Shaping a minibinder against an SCP2 sterol-binding domain

An arginine stands out on this target's binding site, offering both a positive charge to pair with and a long hydrocarbon stem to lean against. Around it lies a largely helical surface with several hydrophobic side chains. The target is an SCP2 sterol-binding domain-containing protein from a Deltaproteobacteria bacterium, and the binder is a helical protein of 81 residues. All structures and binding outcomes here are computed, and none has been tested experimentally.

Target sequence: MAEPLSVKPIFEAMPFSLNKEAVKEAAAVYQFNLSGEGGGQFVVAIKNGACTVQEGVTPAPDATISAAAADYLSVVTGAVPFGLAYINGRLKVEGDLRLVLRLGTYFAPQS

Starting binder: DEEEEYREVLKRLKYVYELFKLMVEDDDDDEEAEAEATEFFDDLYNGIKSLDFPEEKREELLKILREIFDEFIEKLRERKQ

Computed backbone of the complex, before any changes:
Amino acid sequence: MAEPLSVKPIFEAMPFSLNKEAVKEAAAVYQFNLSGEGGGQFVVAIKNGACTVQEGVTPAPDATISAAAADYLSVVTGAVPFGLAYINGRLKVEGDLRLVLRLGTYFAPQS
Amino acid sequence: DEEEEYREVLKRLKYVYELFKLMVEDDDDDEEAEAEATEFFDDLYNGIKSLDFPEEKREELLKILREIFDEFIEKLRERKQ
Repeated sequence: MAEPLSVKPIFEAMPFSLNKEAVKEAAAVYQFNLSGEGGGQFVVAIKNGACTVQEGVTPAPDATISAAAADYLSVVTGAVPFGLAYINGRLKVEGDLRLVLRLGTYFAPQS
Repeated sequence: DEEEEYREVLKRLKYVYELFKLMVEDDDDDEEAEAEATEFFDDLYNGIKSLDFPEEKREELLKILREIFDEFIEKLRERKQ
């Protein structure tokens, strides 16, 4: 099977990968701006114990994550820890950094 | 430019400091806050060690990070009392 070099399948899977305990009281809107081949713009909303994902832009996200698509893939697959990517500039965060930290816990490895 | 990159890392550490202050003020669960911050600190520490700077500059950044984290831990534990 060809493995996509695209982030879109990862975003499409997010609604089905939630750790329900971690998100039961969470409410946040994230804007992702992922550059380069296989990237795109995505809006992820966590609300009422659920996750929705849309391609596009929202005018008032709680946090914005910007990175090359390859760098984001490295973080989301666990090859590169988030904090390491953040401090070295591979993943830029604007807005509420705490919400971005918590985003990883919403999809923790227990399914 | 090494000096510009160093200043950018300092700016990111300022954001980390602000984050840790908010975590002390806003978290409902001190154990979760400590665990979350500790994991992030470990990632940041390893990230700084891997930066393409002279060792002296990396050590300066690590010292700043440790001071930020130590203050967070001290404040968080004072809350538990």

That arginine is the target's Arg98, initially surrounded by the binder's Leu19, Met23, Asp27 and Glu36. Below, residues numbered 81 or higher belong to the target, and lower numbers to the binder. Each design is built on and compared with the reference, the best design so far.

The first design combines Leu19Ala in helix 1 with Asp43Glu in helix 2, and is predicted to enhance binding. Alanine still touches the target's Leu97 and Arg98 despite its smaller size. Glutamate keeps aspartate's contacts with Pro81 and Gly83 and adds a hydrogen bond to the Gly83 backbone, plausibly through its longer reach. Glu36 loses its contacts with Arg98 and Leu101. Neither change can be credited alone, and both enter the reference.

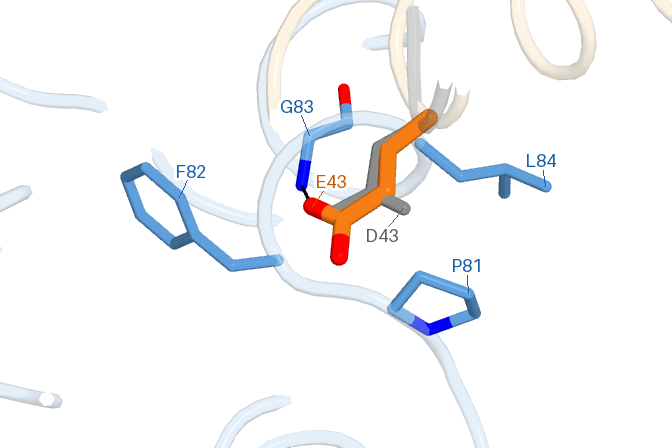
Asp43Glu beside Pro81, Phe82, Gly83 and Leu84, with the old side chain gray, the new one orange and target residues blue. Here and below, any dashes link polar atoms that lie close in one sampled model; some don't hold up in repeat predictions, and the text doesn't count them.

The binder bearing Phe40Tyr, in helix 2, is modelled to stick less well than the reference. Phenylalanine lies against the target's Phe82, Gly83, Leu97 and Leu101. Tyrosine hydrogen-bonds to the Leu101 backbone but loses Gly83 and Leu97, suggesting that its hydroxyl draws the ring out of a good hydrophobic fit.

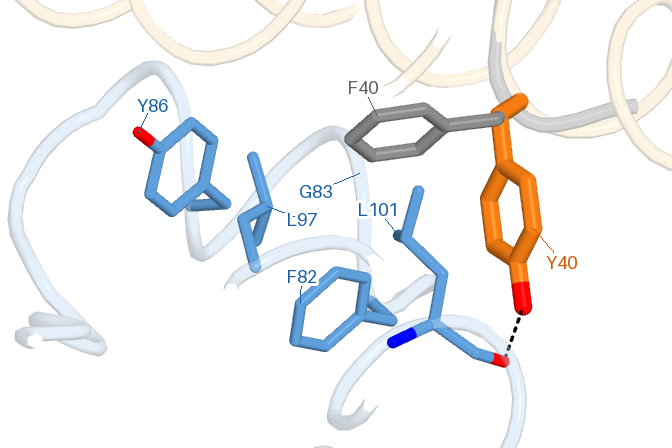
Phe40Tyr among the target's Phe82, Gly83, Tyr86, Leu97 and Leu101.

With Asp26Lys, in helix 1, predicted association is favored over the reference. The aspartate's salt bridge to Arg98 gives way to lysine resting against that arginine, while Glu36 gains Leu101 and a hydrogen bond to the Arg102 backbone. Losing a salt bridge may be affordable because the binder is already very acidic here. Lys26 is carried forward.

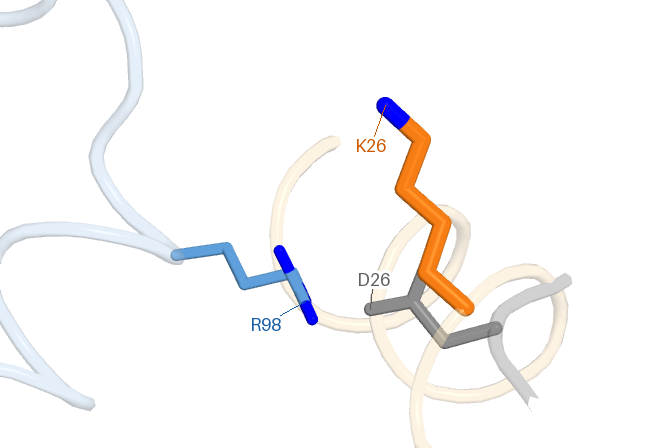
Asp26Lys beside the target's Arg98.

Introduced together, Arg7Asn and Asn46Leu produce no net change in computed binding. Position 7, in helix 1, has no lasting target contact with either side chain, and Leu46, in helix 2, only grazes Leu84. The reference stands.

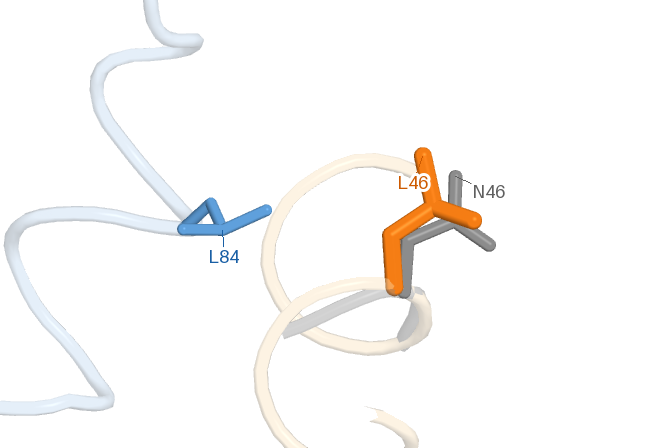
Asn46Leu near the target's Leu84.

If Asp27Glu and Leu44Phe are introduced, binding is expected to weaken. In the loop after helix 1, aspartate pairs with both Arg98 and Arg102, whereas glutamate holds only Arg102. In helix 2, phenylalanine keeps leucine's contacts with Gly83 and Ile87, but Val9 loses Ile87, Arg12 loses a backbone hydrogen bond to Tyr86, and Glu36 loses Leu101. Either change could be responsible.

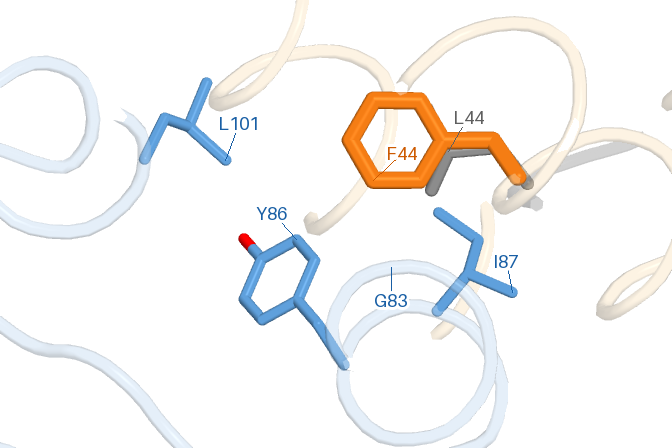
Leu44Phe with the target's Gly83, Tyr86, Ile87 and Leu101.

Asn46Leu alone leaves the binder on par with the reference in predicted binding. Leucine again just brushes Leu84, apparently burying too little surface to matter, and is not kept.

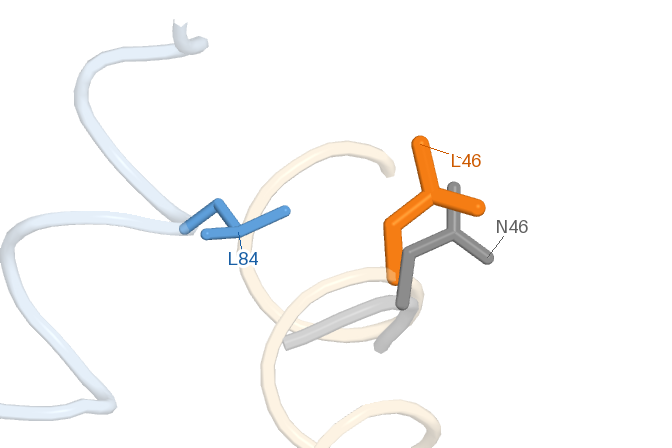
Asn46Leu as a single change, near the target's Leu84.

For Ile64Val, the prediction is no effect on binding. This helix 3 position makes no sustained target contact before or after losing a methyl group.

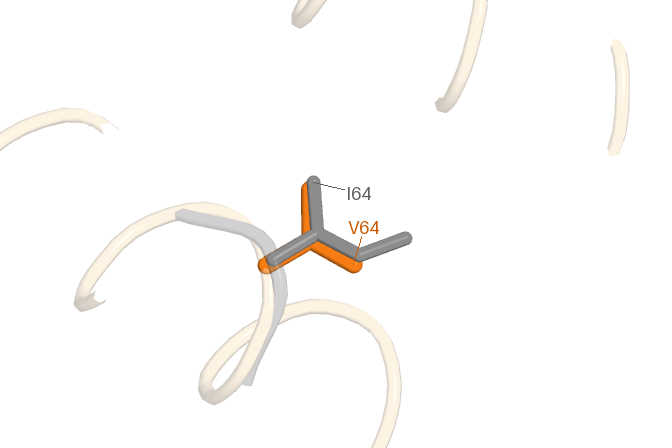
Ile64Val, with no target residue close enough to be drawn.

The binder bearing Leu22Ser and Asp30Leu is modelled to hold the target about as well as the reference. In helix 1, serine touches Arg98 as leucine does, while position 30, in helix 2, stays clear of the target.

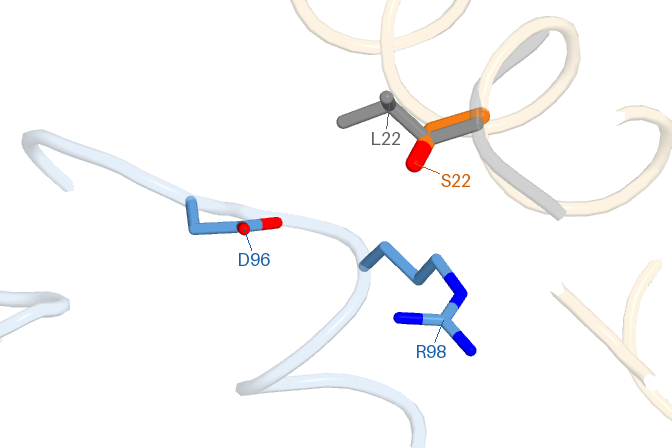
Leu22Ser near the target's Asp96 and Arg98.

With Leu22Ala and Asp42Glu, computed association again matches the reference. Alanine also keeps the Arg98 contact, and neither acid at position 42, in helix 2, engages the target. Position 22 seems not to need a large side chain. The reference remains as it is.

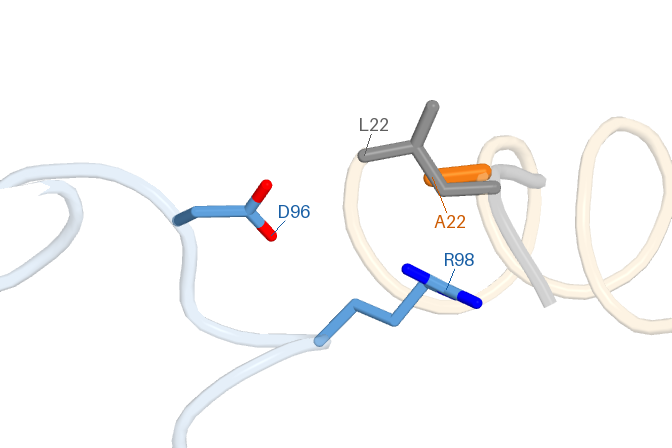
Leu22Ala near the target's Asp96 and Arg98.

Together, Ala19Lys and Gly47Gln produce a large loss in predicted binding. No reliable bound arrangement emerges, so the new contacts are unknown. In the reference, Ala19 meets Leu97 and Arg98, while Gly47, in helix 2, skims Leu84 and Ile87. Lysine might be repelled by Arg98, or glutamine might lack room, but this design cannot tell us which.

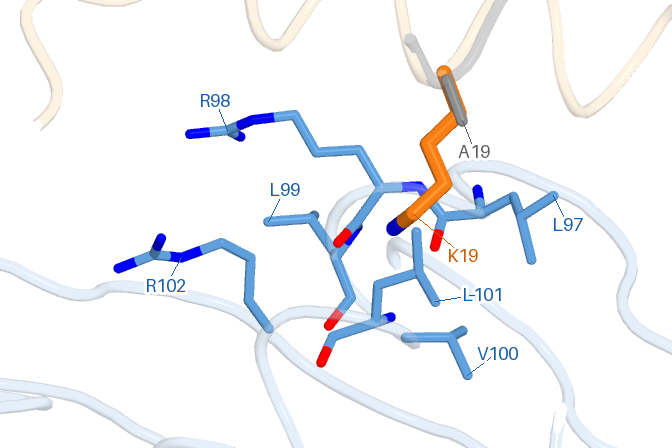
Ala19Lys laid onto the earlier design's pose, by the target's Leu97, Arg98, Leu101 and Arg102.

If Arg12Glu is introduced into helix 1, binding is expected to weaken sharply. Arginine lies along Tyr86 and Ile87, with backbone hydrogen bonds involving both. Glutamate still touches and hydrogen-bonds to Tyr86 but loses Ile87, as do the binder's Leu13 and Ile48. The long arginine probably holds this whole end of the interface in place.

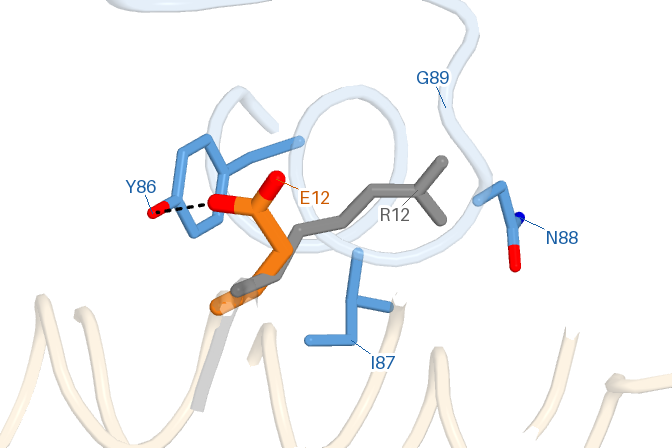
Arg12Glu beside the target's Tyr86, Ile87, Asn88 and Gly89.

Leu44Tyr makes the binder inferior to the reference in modelled binding. Tyrosine retains Gly83 and Ile87, but Val9 loses Ile87, and Glu36 loses Leu101 and its bond to the Arg102 backbone. The resemblance to the Leu44Phe design suggests that an aromatic ring here nudges neighboring contacts apart.

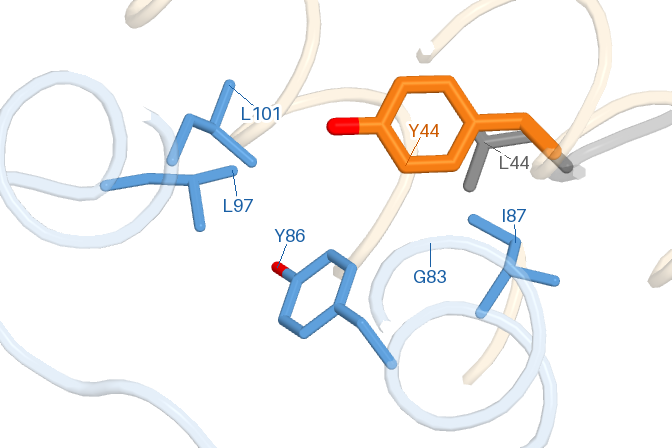
Leu44Tyr with the target's Gly83, Tyr86, Ile87, Leu97 and Leu101.

For Met23Gln, in helix 1, the prediction is reduced binding. Glutamine keeps methionine's contact with Arg98 and adds a hydrogen bond, yet Leu22 and Lys26 lose that arginine and Glu36 loses Leu101. New contacts from Tyr15 to Val93, Gly95 and Leu97 do not make up the difference. Methionine's flexible, nonpolar chain may better suit the arginine's stem.

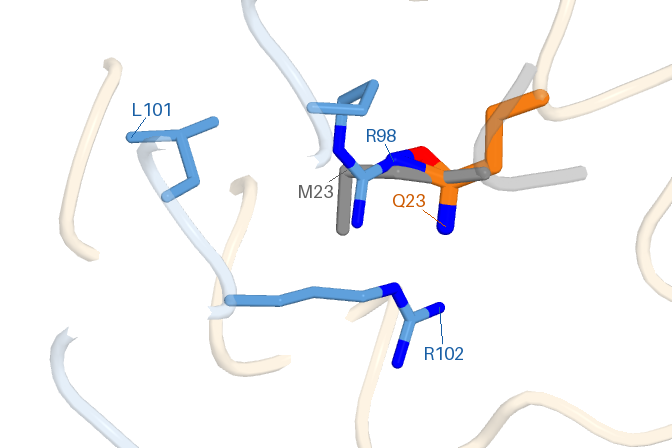
Met23Gln beside the target's Arg98, Leu101 and Arg102.

The binder bearing Phe40Val and Gly47Pro is modelled to stick far less well than the reference. Valine retains only Leu101 from phenylalanine's hydrophobic patch. Proline presses against Gly83 and Leu84, where glycine makes only light contact with the target, and may distort helix 2. Leu22 and Lys26 also lose Arg98. Both changes are plausible causes.

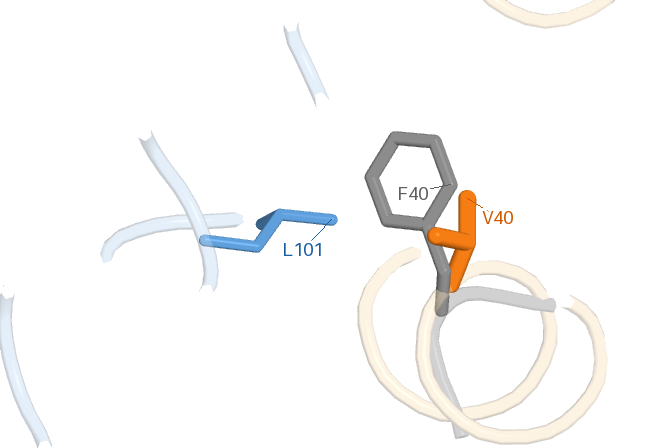
Phe40Val near the target's Leu101, with the old binder laid onto the new pose.

With Val9Ala and Glu43Pro, predicted association is strongly disfavored. Alanine, in helix 1, scarcely reaches Ile87, which valine contacts fully. Proline loses Pro81 and the hydrogen bond to Gly83, keeping only faint contact with Gly83 and Leu84. Since proline also lacks the amide hydrogen a helix uses, poorer contacts and a strained backbone may both contribute.

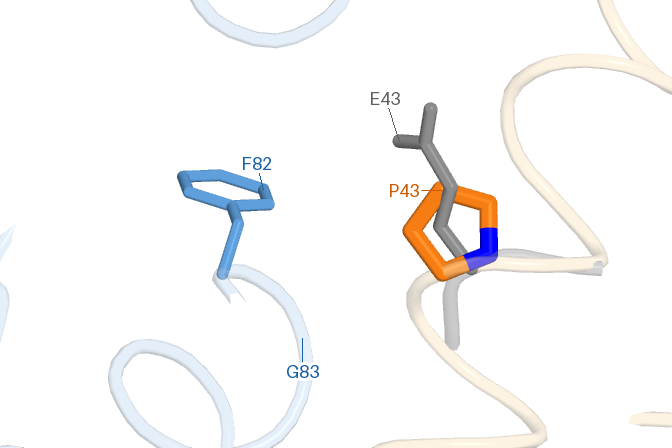
Glu43Pro by the target's Phe82 and Gly83, with the old binder laid onto the new pose.

Introduced into the reference, Tyr15Gly and Glu36Ile produce a gain in computed binding. Position 15, in helix 1, only grazes Tyr86 and Leu97 with either residue. In helix 2, Ile36 trades glutamate's Leu101 contact and its salt bridge and hydrogen bond to Arg102 for contact with Thr105, and Phe40 gains Tyr86. The hydrophobic surfaces may fit more closely, though the contributions cannot be separated. Both changes are carried forward.

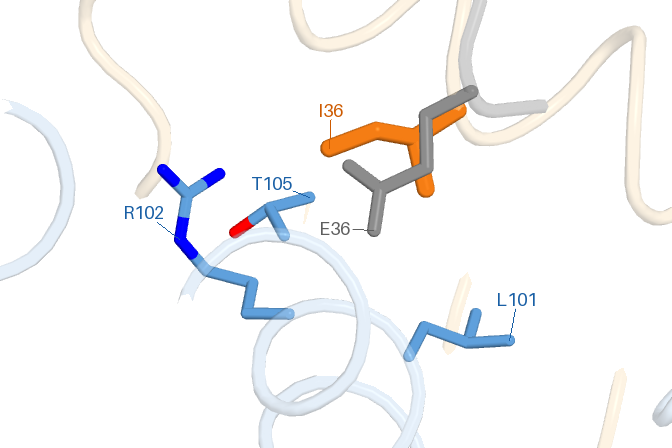
Glu36Ile with the target's Leu101, Arg102 and Thr105.

If Met23Trp and Phe40Trp are introduced, binding is expected to weaken greatly. Trp23 extends beyond Arg98 to Leu101 and Arg102, and Asp29 gains a salt bridge to Arg102. However, Trp40 loses Leu97, Leu22 loses Arg98, and Lys26 comes close to Arg98's like charge. Two bulky rings may crowd the site despite the added contacts.

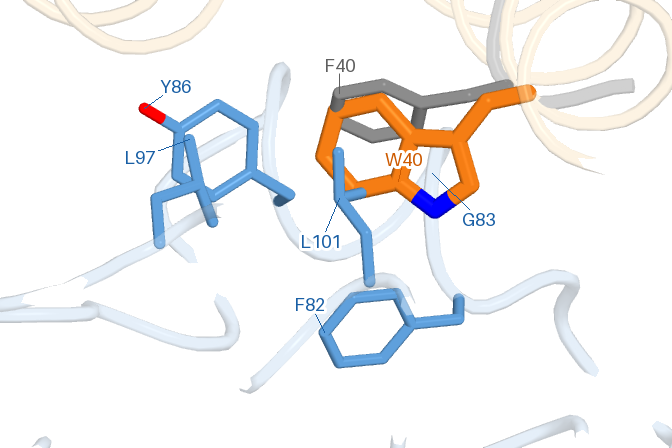
Phe40Trp among the target's Phe82, Gly83, Tyr86, Leu97 and Leu101.

The best design overall carries Tyr15Gly, Leu19Ala, Asp26Lys, Glu36Ile and Asp43Glu. It is predicted to bind far better than the start, with a confidently modelled interface.

Final binder: DEEEEYREVLKRLKGVYEAFKLMVEKDDDDEEAEAIATEFFDELYNGIKSLDFPEEKREELLKILREIFDEFIEKLRERKQ

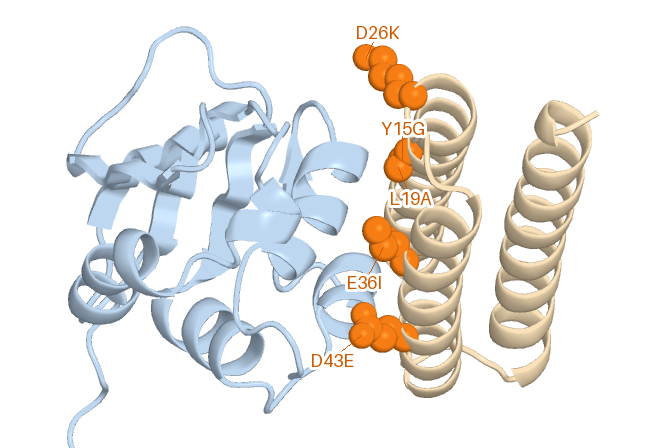
The whole final complex, target pale blue and binder pale orange, with side chains that differ from the start as orange spheres.

For this target, the predictions favor phenylalanine at binder position 40, against Phe82, Gly83, Tyr86, Leu97 and Leu101. They favor arginine at 12 along Tyr86 and Ile87, with aliphatic Val9, Leu13, Leu44 and Ile48 gathered around Ile87. Near Arg98 they favor methionine at 23 and lysine over aspartate at 26, with Asp27 and Glu32 supplying salt bridges to the Arg98 and Arg102 pair. Ala19 with Glu43, and Gly15 with Ile36, are supported as pairs, while position 22 tolerates smaller residues.

The predictions discourage glutamate at 12, glutamine at 23, tyrosine at 40 and aromatic rings at 44. On evidence from combined changes only, they also discourage prolines along the contact face of helix 2, valine or tryptophan at 40, and lysine at 19 with glutamine at 47. A new hydrogen bond or salt bridge appears to be worth little when it costs the surrounding fit.